The target is an RNA methyltransferase, or possibly one domain of it. The site is a largely helical face with adjoining loops, offering hydrophobic and aromatic side chains among charged ones.

Target sequence: MATYKDIQIYIKSENGYVAKTCWIAHMKELHGLKPRISARRISPDKRMHPCPENKKADILAAFKHFGMVSS

The binder is an antibody Fv, numbered sequentially along each chain, and it starts as: VH: QVQLQQSGGGLVQPGGSMKIFCAASGFDFDNSYMDWVRQSPEKGLEWVAEIHFLDDPDETYYAESVKGRFTITRDDSKSRMSLQMNSLRAEDTGIYYCSGADKTYRYWGQGTTVTVSS VL: DIQLTQTPLSLPVSLGDQASISCRSSQSLQLGGTIILLHWYLQKPGQSPKLLIYKASNRASGVPDRFSGSGSGTDFTLKISSVEAEDLGVYFCSQTLDRLTFGGGTKLEIK

Predicted complex (target, then binder):
């Protein structure tokens, strides 16, 4: 469906920042979508950070825009 | 009120170095990507460099014409972006703008002139 | 890189004339088919660019309604319904679908 790049471009356009792919992967898990494996290949306690609370709404809006989730 | 205030610039000889600065106010700098864009009569508006976040060194990007010579950095505690320009050439001459997005709107600094000439 | 070609390069007008400026992209600027990442700026002499139109057709805050943008895919147009003296300057299109690029500019000037 939408690529990580498409989601990043949407968020960049709407919010003025570039979301990290690990944040997008985390949000996919939280919403029952299947994230790509590459975003989780590092150790559990290194460089894989959960999506910050204050970024979740922005990423969810991108999911809605691309029809990846319903309301 | 969003304001991007630039400083630095001036005349420099070919092969020289210079650093230019952009300070933000009224702008959520910590959560914004920032760009440098230059303008010359020969090439018009030309993207130079972009920086996303300080916490990942792979989040800097450069135009091919400046890669290896220019370094973009940011200091989020001062809401300031910098461009270090080394090995300057005549074709680097132009007006350098800092630019960034606050939500959907893109804002620009006032411009800083860099002249590379003997 | 996405190339943007503007025409005309120079557009002489009388005050009160309608003006039309074209921007053509080397590839589609649509994101997911619904968002268009083409924007218009005005640069007055001695000033930095100022946003006029974002996402092809949305006027930025404070921009008069005599400015309108249209187009999709690769072909875009900026129209000024009745040119005023404050509208003179150089107009640029820009895209944010990929690495930031700009059109070559269109100078709006009094004939």
């Amino acid at each position: 469906m939408a690529t990580y790049k498409d989601i990043q471009i949407y968020i960049k356009s709407e919010n003025g920042y570039v979301a990290k792919t690990c944040w997008i992967a985390h949000m996919k898990e939280l919403h029952g979508l299947k994230p790509r494996i590459s975003a989780r290949r590092i150790s559990p306690d290194k460089r894989m950070h959960p999506c910050p609370e204050n970024k979740k709404a922005d990423i969810l809006a991108a999911f809605k825009h691309f029809g990846m989730v319903s309301s | 009120q969003v304001q991007l205030q630039q400083s630095g610039g001036g005349l420099v000889q070919p092969g020289g170095s210079m650093k230019i600065f952009c300070a933000a106010s009224g702008f959520d700098f910590d959560n914004s990507y920032m760009d440098w864009v230059r303008q010359s009569p020969e090439k018009g508006l030309e993207w130079v460099a972009e920086i996303h976040f300080l916490d990942d060194p792979d989040e800097t990007y450069y135009a091919e014409s400046v890669k290896g010579r220019f370094t973009i950095t940011r200091d989020d505690s001062k809401s300031r972006m910098s461009l270090q320009m080394n090995s300057l050439r005549a074709e680097d001459t132009g007006i350098y703008y800092c630019s960034g997005a606050d939500k959907t709107y893109r804002y620009w600094g006032q411009g800083t002139t860099v002249t590379v000439s003997s | 890189d996405i190339q943007l070609t503007q025409t005309p390069l120079s557009l002489p007008v009388s005050l009160g004339d309608q003006a039309s400026i074209s921007c053509r992209s080397s590839q589609s600027l649509q994101l997911g088919g619904t968002i268009i990442l083409l924007h218009w700026y005005l640069q007055k002499p001695g000033q930095s660019p100022k946003l006029l139109i974002y996402k092809a057709s949305n006027r930025a805050s404070g921009v008069p309604d005599r400015f309108s943008g249209s187009g999709s895919g690769t072909d875009f147009t900026l129209k000024i319904s009745s040119v005023e003296a404050e509208d003179l300057g150089v107009y640029f299109c820009s895209q944010t679908l990929d690495r930031l690029t700009f059109g070559g500019g269109t100078k709006l000037e009094i004939k």

All structures and binding effects here are predictions from modelled interfaces, not measurements. Each candidate is made from the template, the best design so far, and compared with it.

At the outset, light CDR-L1 lies against target D6, I9, Y10, H65 and F66, while heavy CDR-H1 and CDR-H2 meet the loop around target G16 and V18. Salt bridges join heavy E50 to target K12, heavy D56 to target K20, and light K55 to target E14.

Heavy A101E with light G32S/I35L renders the binder far less potent in the prediction. In the template, heavy A101 grazes target G16, light G32 grazes target F66, and light I35 rests against target Y10 and H65. The candidate cannot be placed reliably, so its new contacts are unknown. Enlarging two small residues may crowd the interface, but no change is isolated.

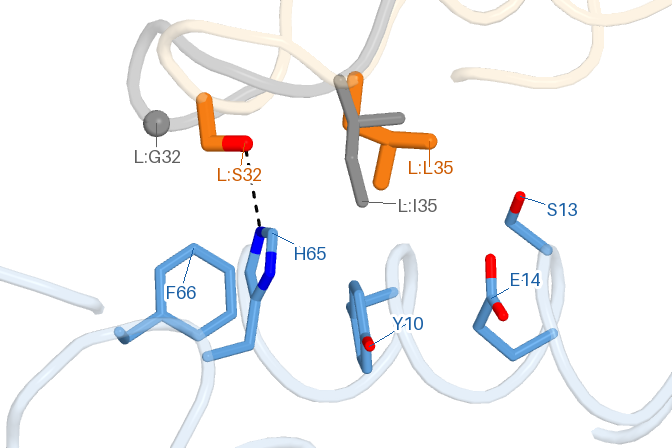
Light I35L and G32S near target Y10, H65 and F66, with old side chains gray, new ones orange and target residues blue. Each close-up shows one of several predicted models, with close polar atoms joined by dashes; the discussion ignores those that don't recur across predictions.

Swapped into the template, heavy K103Q with light G32W/L97Y is predicted to impair binding severely. Heavy K103 originally skims target S13 through G16, and light L97 leans on target I9. Again no dependable pose emerges. Tryptophan may be too large for the glycine's place beside target F66, though either companion change could be responsible.

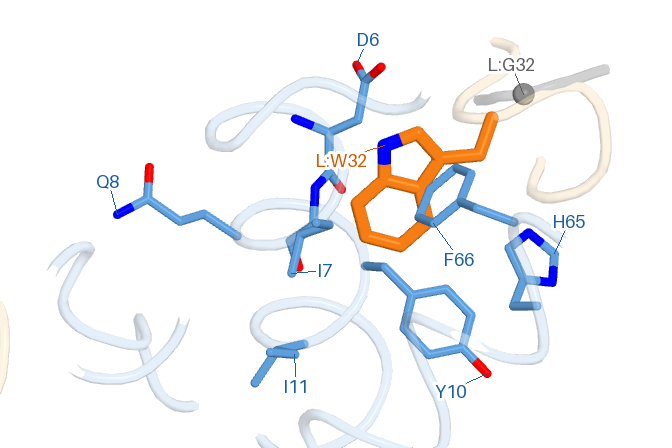
Light G32W, laid onto the template's pose, near target D6, Y10, H65 and F66.

Heavy D56Q makes the binder bind worse in the model. The aspartate in CDR-H2 forms a salt bridge with target K20, whereas the neutral glutamine only brushes that lysine. In this template, the negative charge seems to be worth keeping.

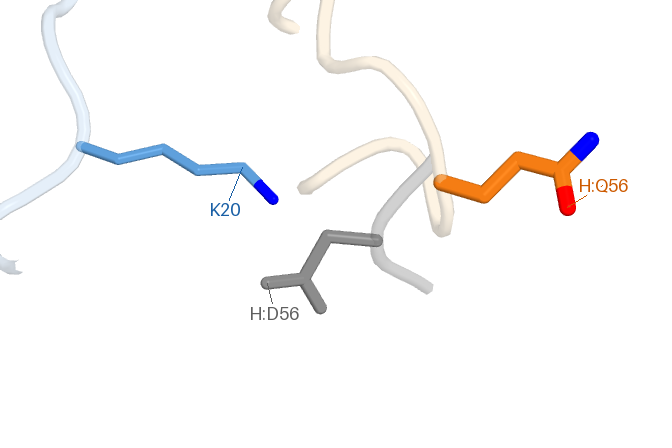
Heavy D56Q beside target K20.

Heavy Y33F/A101S/T104A lowers the predicted potency. Phenylalanine keeps the tyrosine's packing against target K12 and G16 and its backbone hydrogen bond to G16, and serine grazes G16 as alanine did. In CDR-H3, T104 rests on target E14, while A104 hardly reaches S13 and E14. That is the visible loss, but we cannot assign the outcome to it alone.

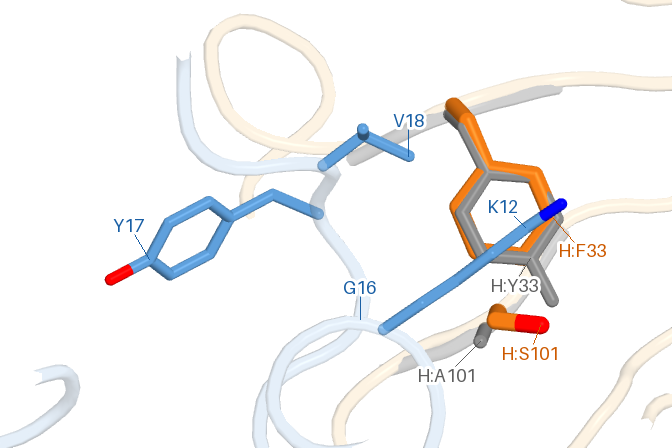
Heavy Y33F and A101S near target K12, G16, Y17 and V18.

Introduced alone, heavy Y33E sharply impairs modelled binding. The tyrosine ring lies over target K12 and G16, and with glutamate the complex has no trustworthy arrangement. An acid near a lysine looks attractive, but target K12 already pairs with heavy E50. This position probably needs a broad packing surface more than another charge.

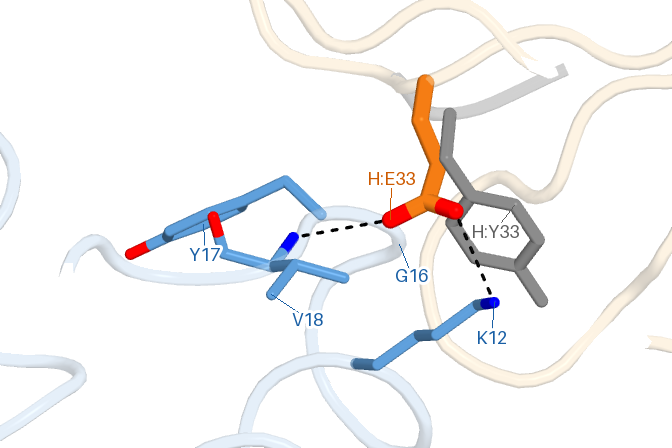
Heavy Y33E near target K12, G16, Y17 and V18.

With heavy S32G/H52D/T104P, the binder is expected to bind much worse. In the template, S32 lightly touches target G16 and Y17, H52 covers target V18, and T104 meets target E14. The candidate's placement is uncertain. Aspartate is a poor partner for valine, and proline restricts a loop's backbone, so there is more than one plausible cause.

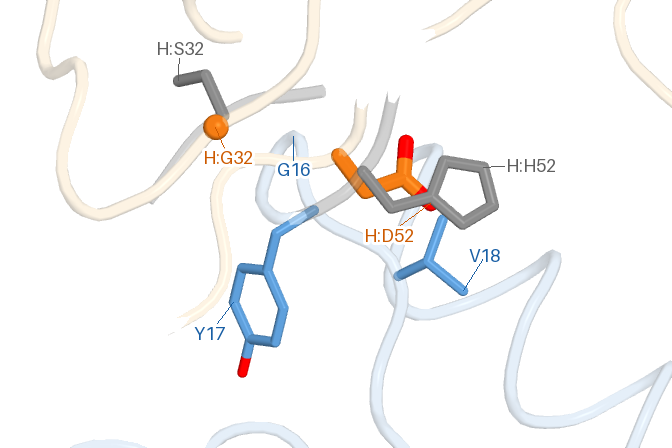
Heavy H52D and S32G near target G16, Y17 and V18.

Light L31T leaves the binder far weaker in the prediction. This CDR-L1 leucine nestles among target D6, I9, Y10 and F66, a mostly hydrophobic patch, and the threonine version finds no reliable pose. A shorter, more polar side chain presumably cannot fill that space.

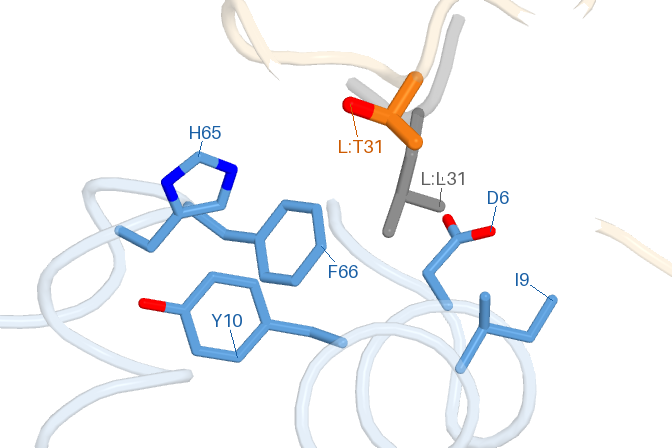
Light L31T, laid onto the template's pose, among target D6, I9, Y10, H65 and F66.

Placed in the template, heavy S32G boosts predicted binding. Glycine touches target G16 and Y17 as lightly as serine did, but its neighbours rearrange. Heavy N31 gives up its hydrogen bond to target K55, settles against target Y17 and bonds backbone to backbone with target V18, while heavy D30 gains a salt bridge to target K55. Heavy Y33 loses its backbone bond to target G16, and heavy F53 leaves target W23.

Glycine's flexibility may let CDR-H1 fit the target loop more closely. Notice that this change also belonged to the earlier heavy S32G/H52D/T104P set, which points to its companions there. This candidate becomes the template.

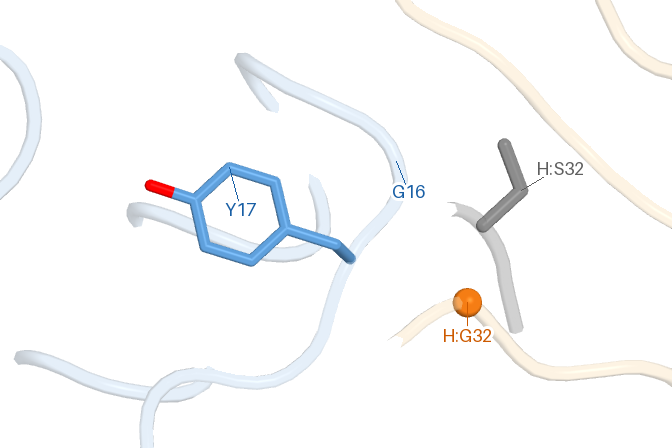
Heavy S32G beside target G16 and Y17.

Heavy D30G with light L31F/L97I is predicted to bind much worse. Glycine removes the new salt bridge to target K55. Phenylalanine meets the same patch as light L31, but lacks the backbone hydrogen bond to target H65 that the leucine makes in this template. Light position 97 only grazes target I9 with either residue. The lost polar contacts are both suspects, and the ring may fit the patch poorly.

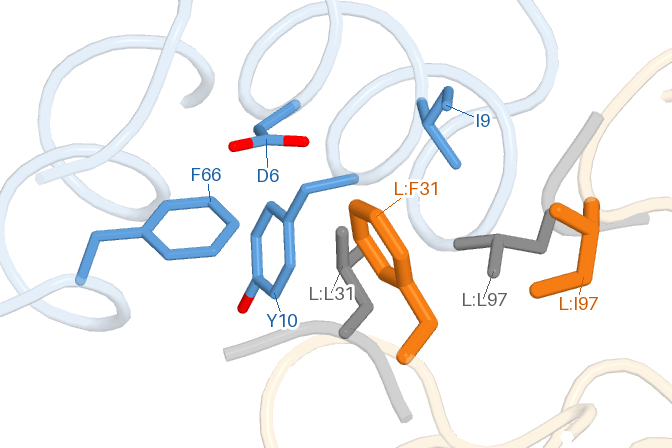
Light L31F and L97I near target D6, I9, Y10 and F66.

Heavy K103G renders the binder less potent in the model. The CDR-H3 lysine lies against target N15, whereas glycine merely skims target K12 through G16. Elsewhere, heavy D30 loses its salt bridge to target K55, heavy N31 leaves target W23, and heavy Y33 leaves target V18. In this template, the lysine may help hold the heavy loops in position.

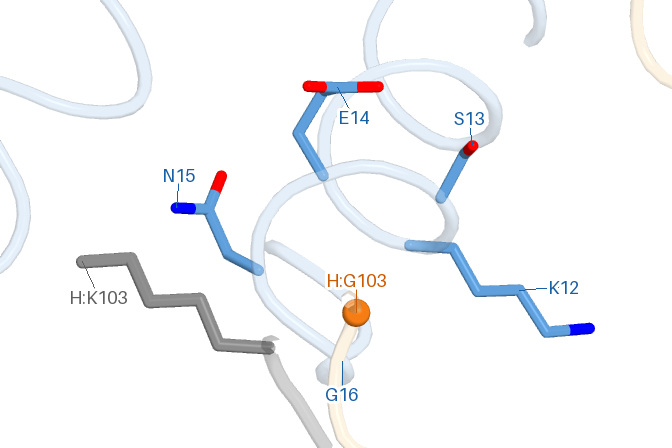
Heavy K103G along target K12 through G16.

Together, heavy G32S/A101N and light G32F greatly impair predicted binding. All three original residues are small and make only glancing contacts: heavy G32 with target G16 and Y17, heavy A101 with G16, and light G32 with target H65 and F66. No credible pose remains. The set undoes the helpful heavy glycine and adds bulk at two other places, so crowding is possible but unproven.

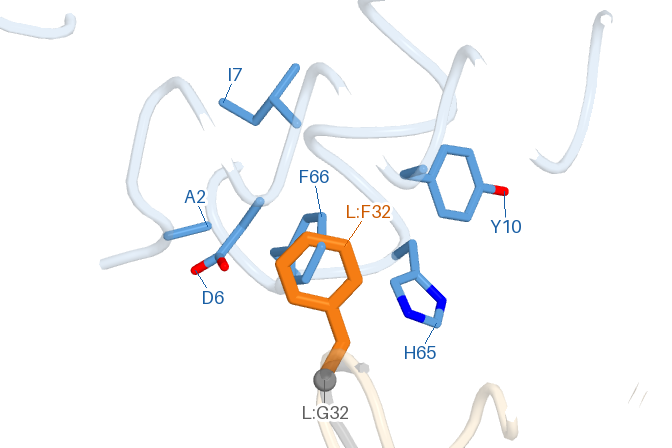
Light G32F, laid onto the template's pose, near target D6, Y10, H65 and F66.

Heavy M34I/T104A with light I35M makes the binder bind better in the model. Light M35 keeps the isoleucine's contact with target Y10 and exchanges H65 for E14, perhaps because its unbranched chain reaches further along the helix. Heavy position 34 has no steady target contact before or after. Heavy T104 has none in this template, and A104 just brushes target S13 and E14.

Meanwhile, heavy K103 gains a backbone hydrogen bond with target G16, light K55 settles against target S13, and heavy D56 loses its salt bridge to target K20. That bridge is therefore not indispensable. The credit belongs to the set as a whole, and all three changes enter the template.

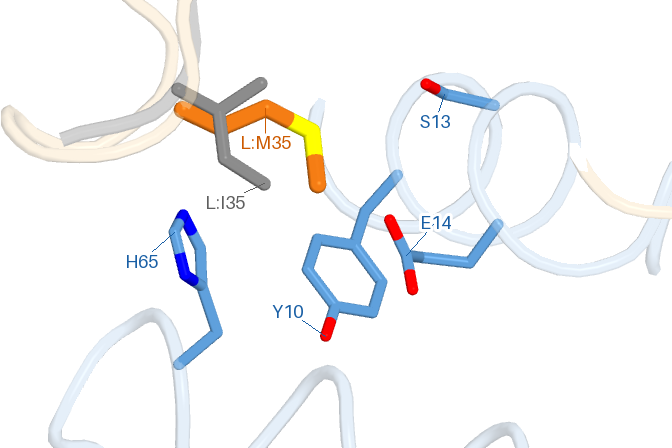
Light I35M near target Y10, S13, E14 and H65.

Heavy Y33F leaves predicted potency about the same. Both rings lie against target K12, G16 and V18, so the hydroxyl appears dispensable here. Taken with the glutamate result, this suggests that the ring is what matters. The template keeps its tyrosine.

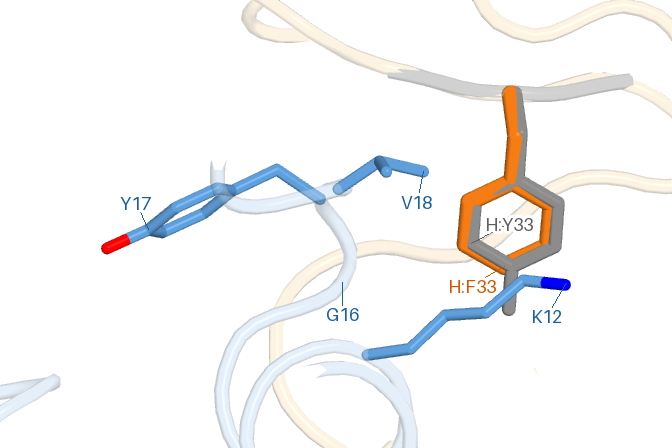
Heavy Y33F near target K12, G16, Y17 and V18.

Swapped in together, heavy N31Y/K103G and light N58D do not appreciably alter modelled binding. Y31 retains the asparagine's contacts with target Y17 and W23 and its backbone bond to V18, and adds contact with K20. G103 preserves the backbone bond to target G16, and light position 58 stays off the interface. Heavy L54 loses a backbone hydrogen bond to target K20, and light K55 leaves target S13.

Why is K103G tolerated now? Possibly its position now contributes through the backbone, which glycine can supply, although the other changes could mask a cost. The template stands.

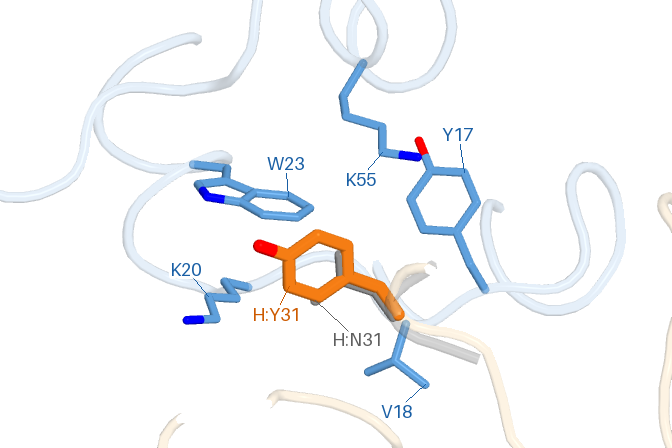
Heavy N31Y near target Y17, V18, K20, W23 and K55.

With heavy N31Y alone, the binder is expected to bind about as before. The ring again keeps the asparagine's contacts and reaches target K20. Heavy D56 regains its salt bridge to K20, while heavy L54 loses its backbone bond there. These effects may cancel, and the change is not carried forward.

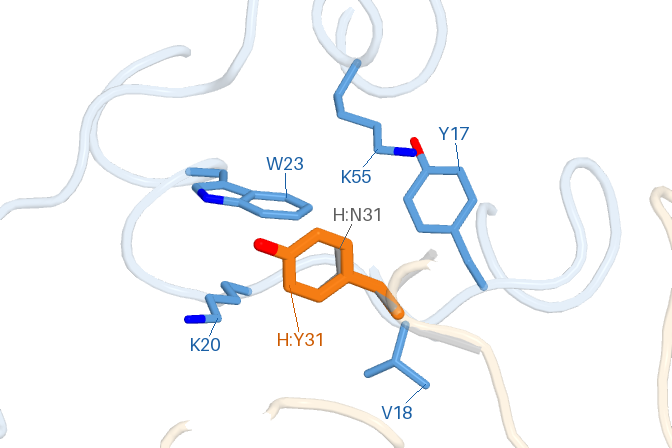
Heavy N31Y beside target Y17, V18, K20 and W23.

Light L37P makes the binder less potent in the prediction. The leucine only brushes target I9 and S13, and proline makes no steady contact. Light M35 picks up target S13 as light K55 loses it. These small shifts do not clearly explain the result, though proline may distort CDR-L1.

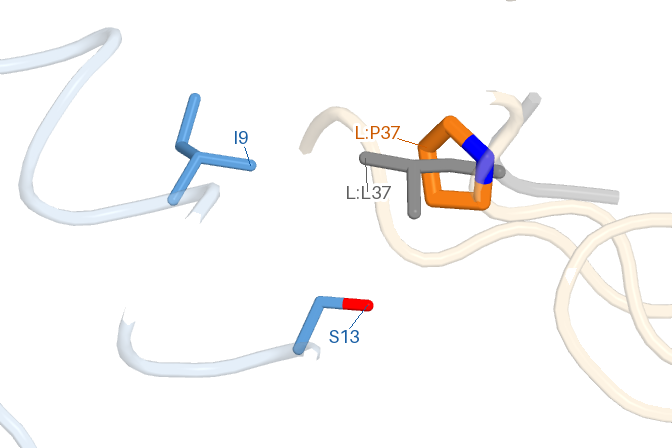
Light L37P near target I9 and S13.

The best design overall carries heavy S32G/M34I/T104A and light I35M. It is predicted to bind better than the starting design, with moderate confidence in its interface.

Final sequence: VH: QVQLQQSGGGLVQPGGSMKIFCAASGFDFDNGYIDWVRQSPEKGLEWVAEIHFLDDPDETYYAESVKGRFTITRDDSKSRMSLQMNSLRAEDTGIYYCSGADKAYRYWGQGTTVTVSS VL: DIQLTQTPLSLPVSLGDQASISCRSSQSLQLGGTMILLHWYLQKPGQSPKLLIYKASNRASGVPDRFSGSGSGTDFTLKISSVEAEDLGVYFCSQTLDRLTFGGGTKLEIK

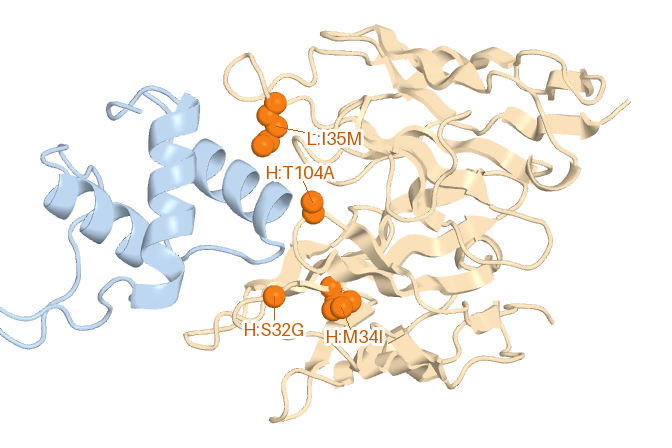
The final complex, with the target pale blue, the binder pale orange and side chains that differ from the start shown as orange spheres.

What does this target want? The predictions favor leucine at light 31, filling the patch of target D6, I9, Y10 and F66, and an aromatic ring at heavy 33 over target K12, G16 and V18. They favor glycine at heavy 32, with heavy 31 and 103 making backbone bonds to the target loop. Methionine at light 35, against target Y10 and E14, is supported only as part of a set.

Charge pairs complete the modelled interface: heavy D30 with target K55, heavy E50 with target K12, light D98 with target K5, and light K55 with target E14, though none is tested alone. Aspartate is preferred to glutamine at heavy 56, where it ends up hydrogen bonded to target H49.

The predictions argue against threonine at light 31, glutamate at heavy 33 and proline at light 37. Less directly, they discourage enlarging light G32 or heavy A101, since every set that does so fares worse.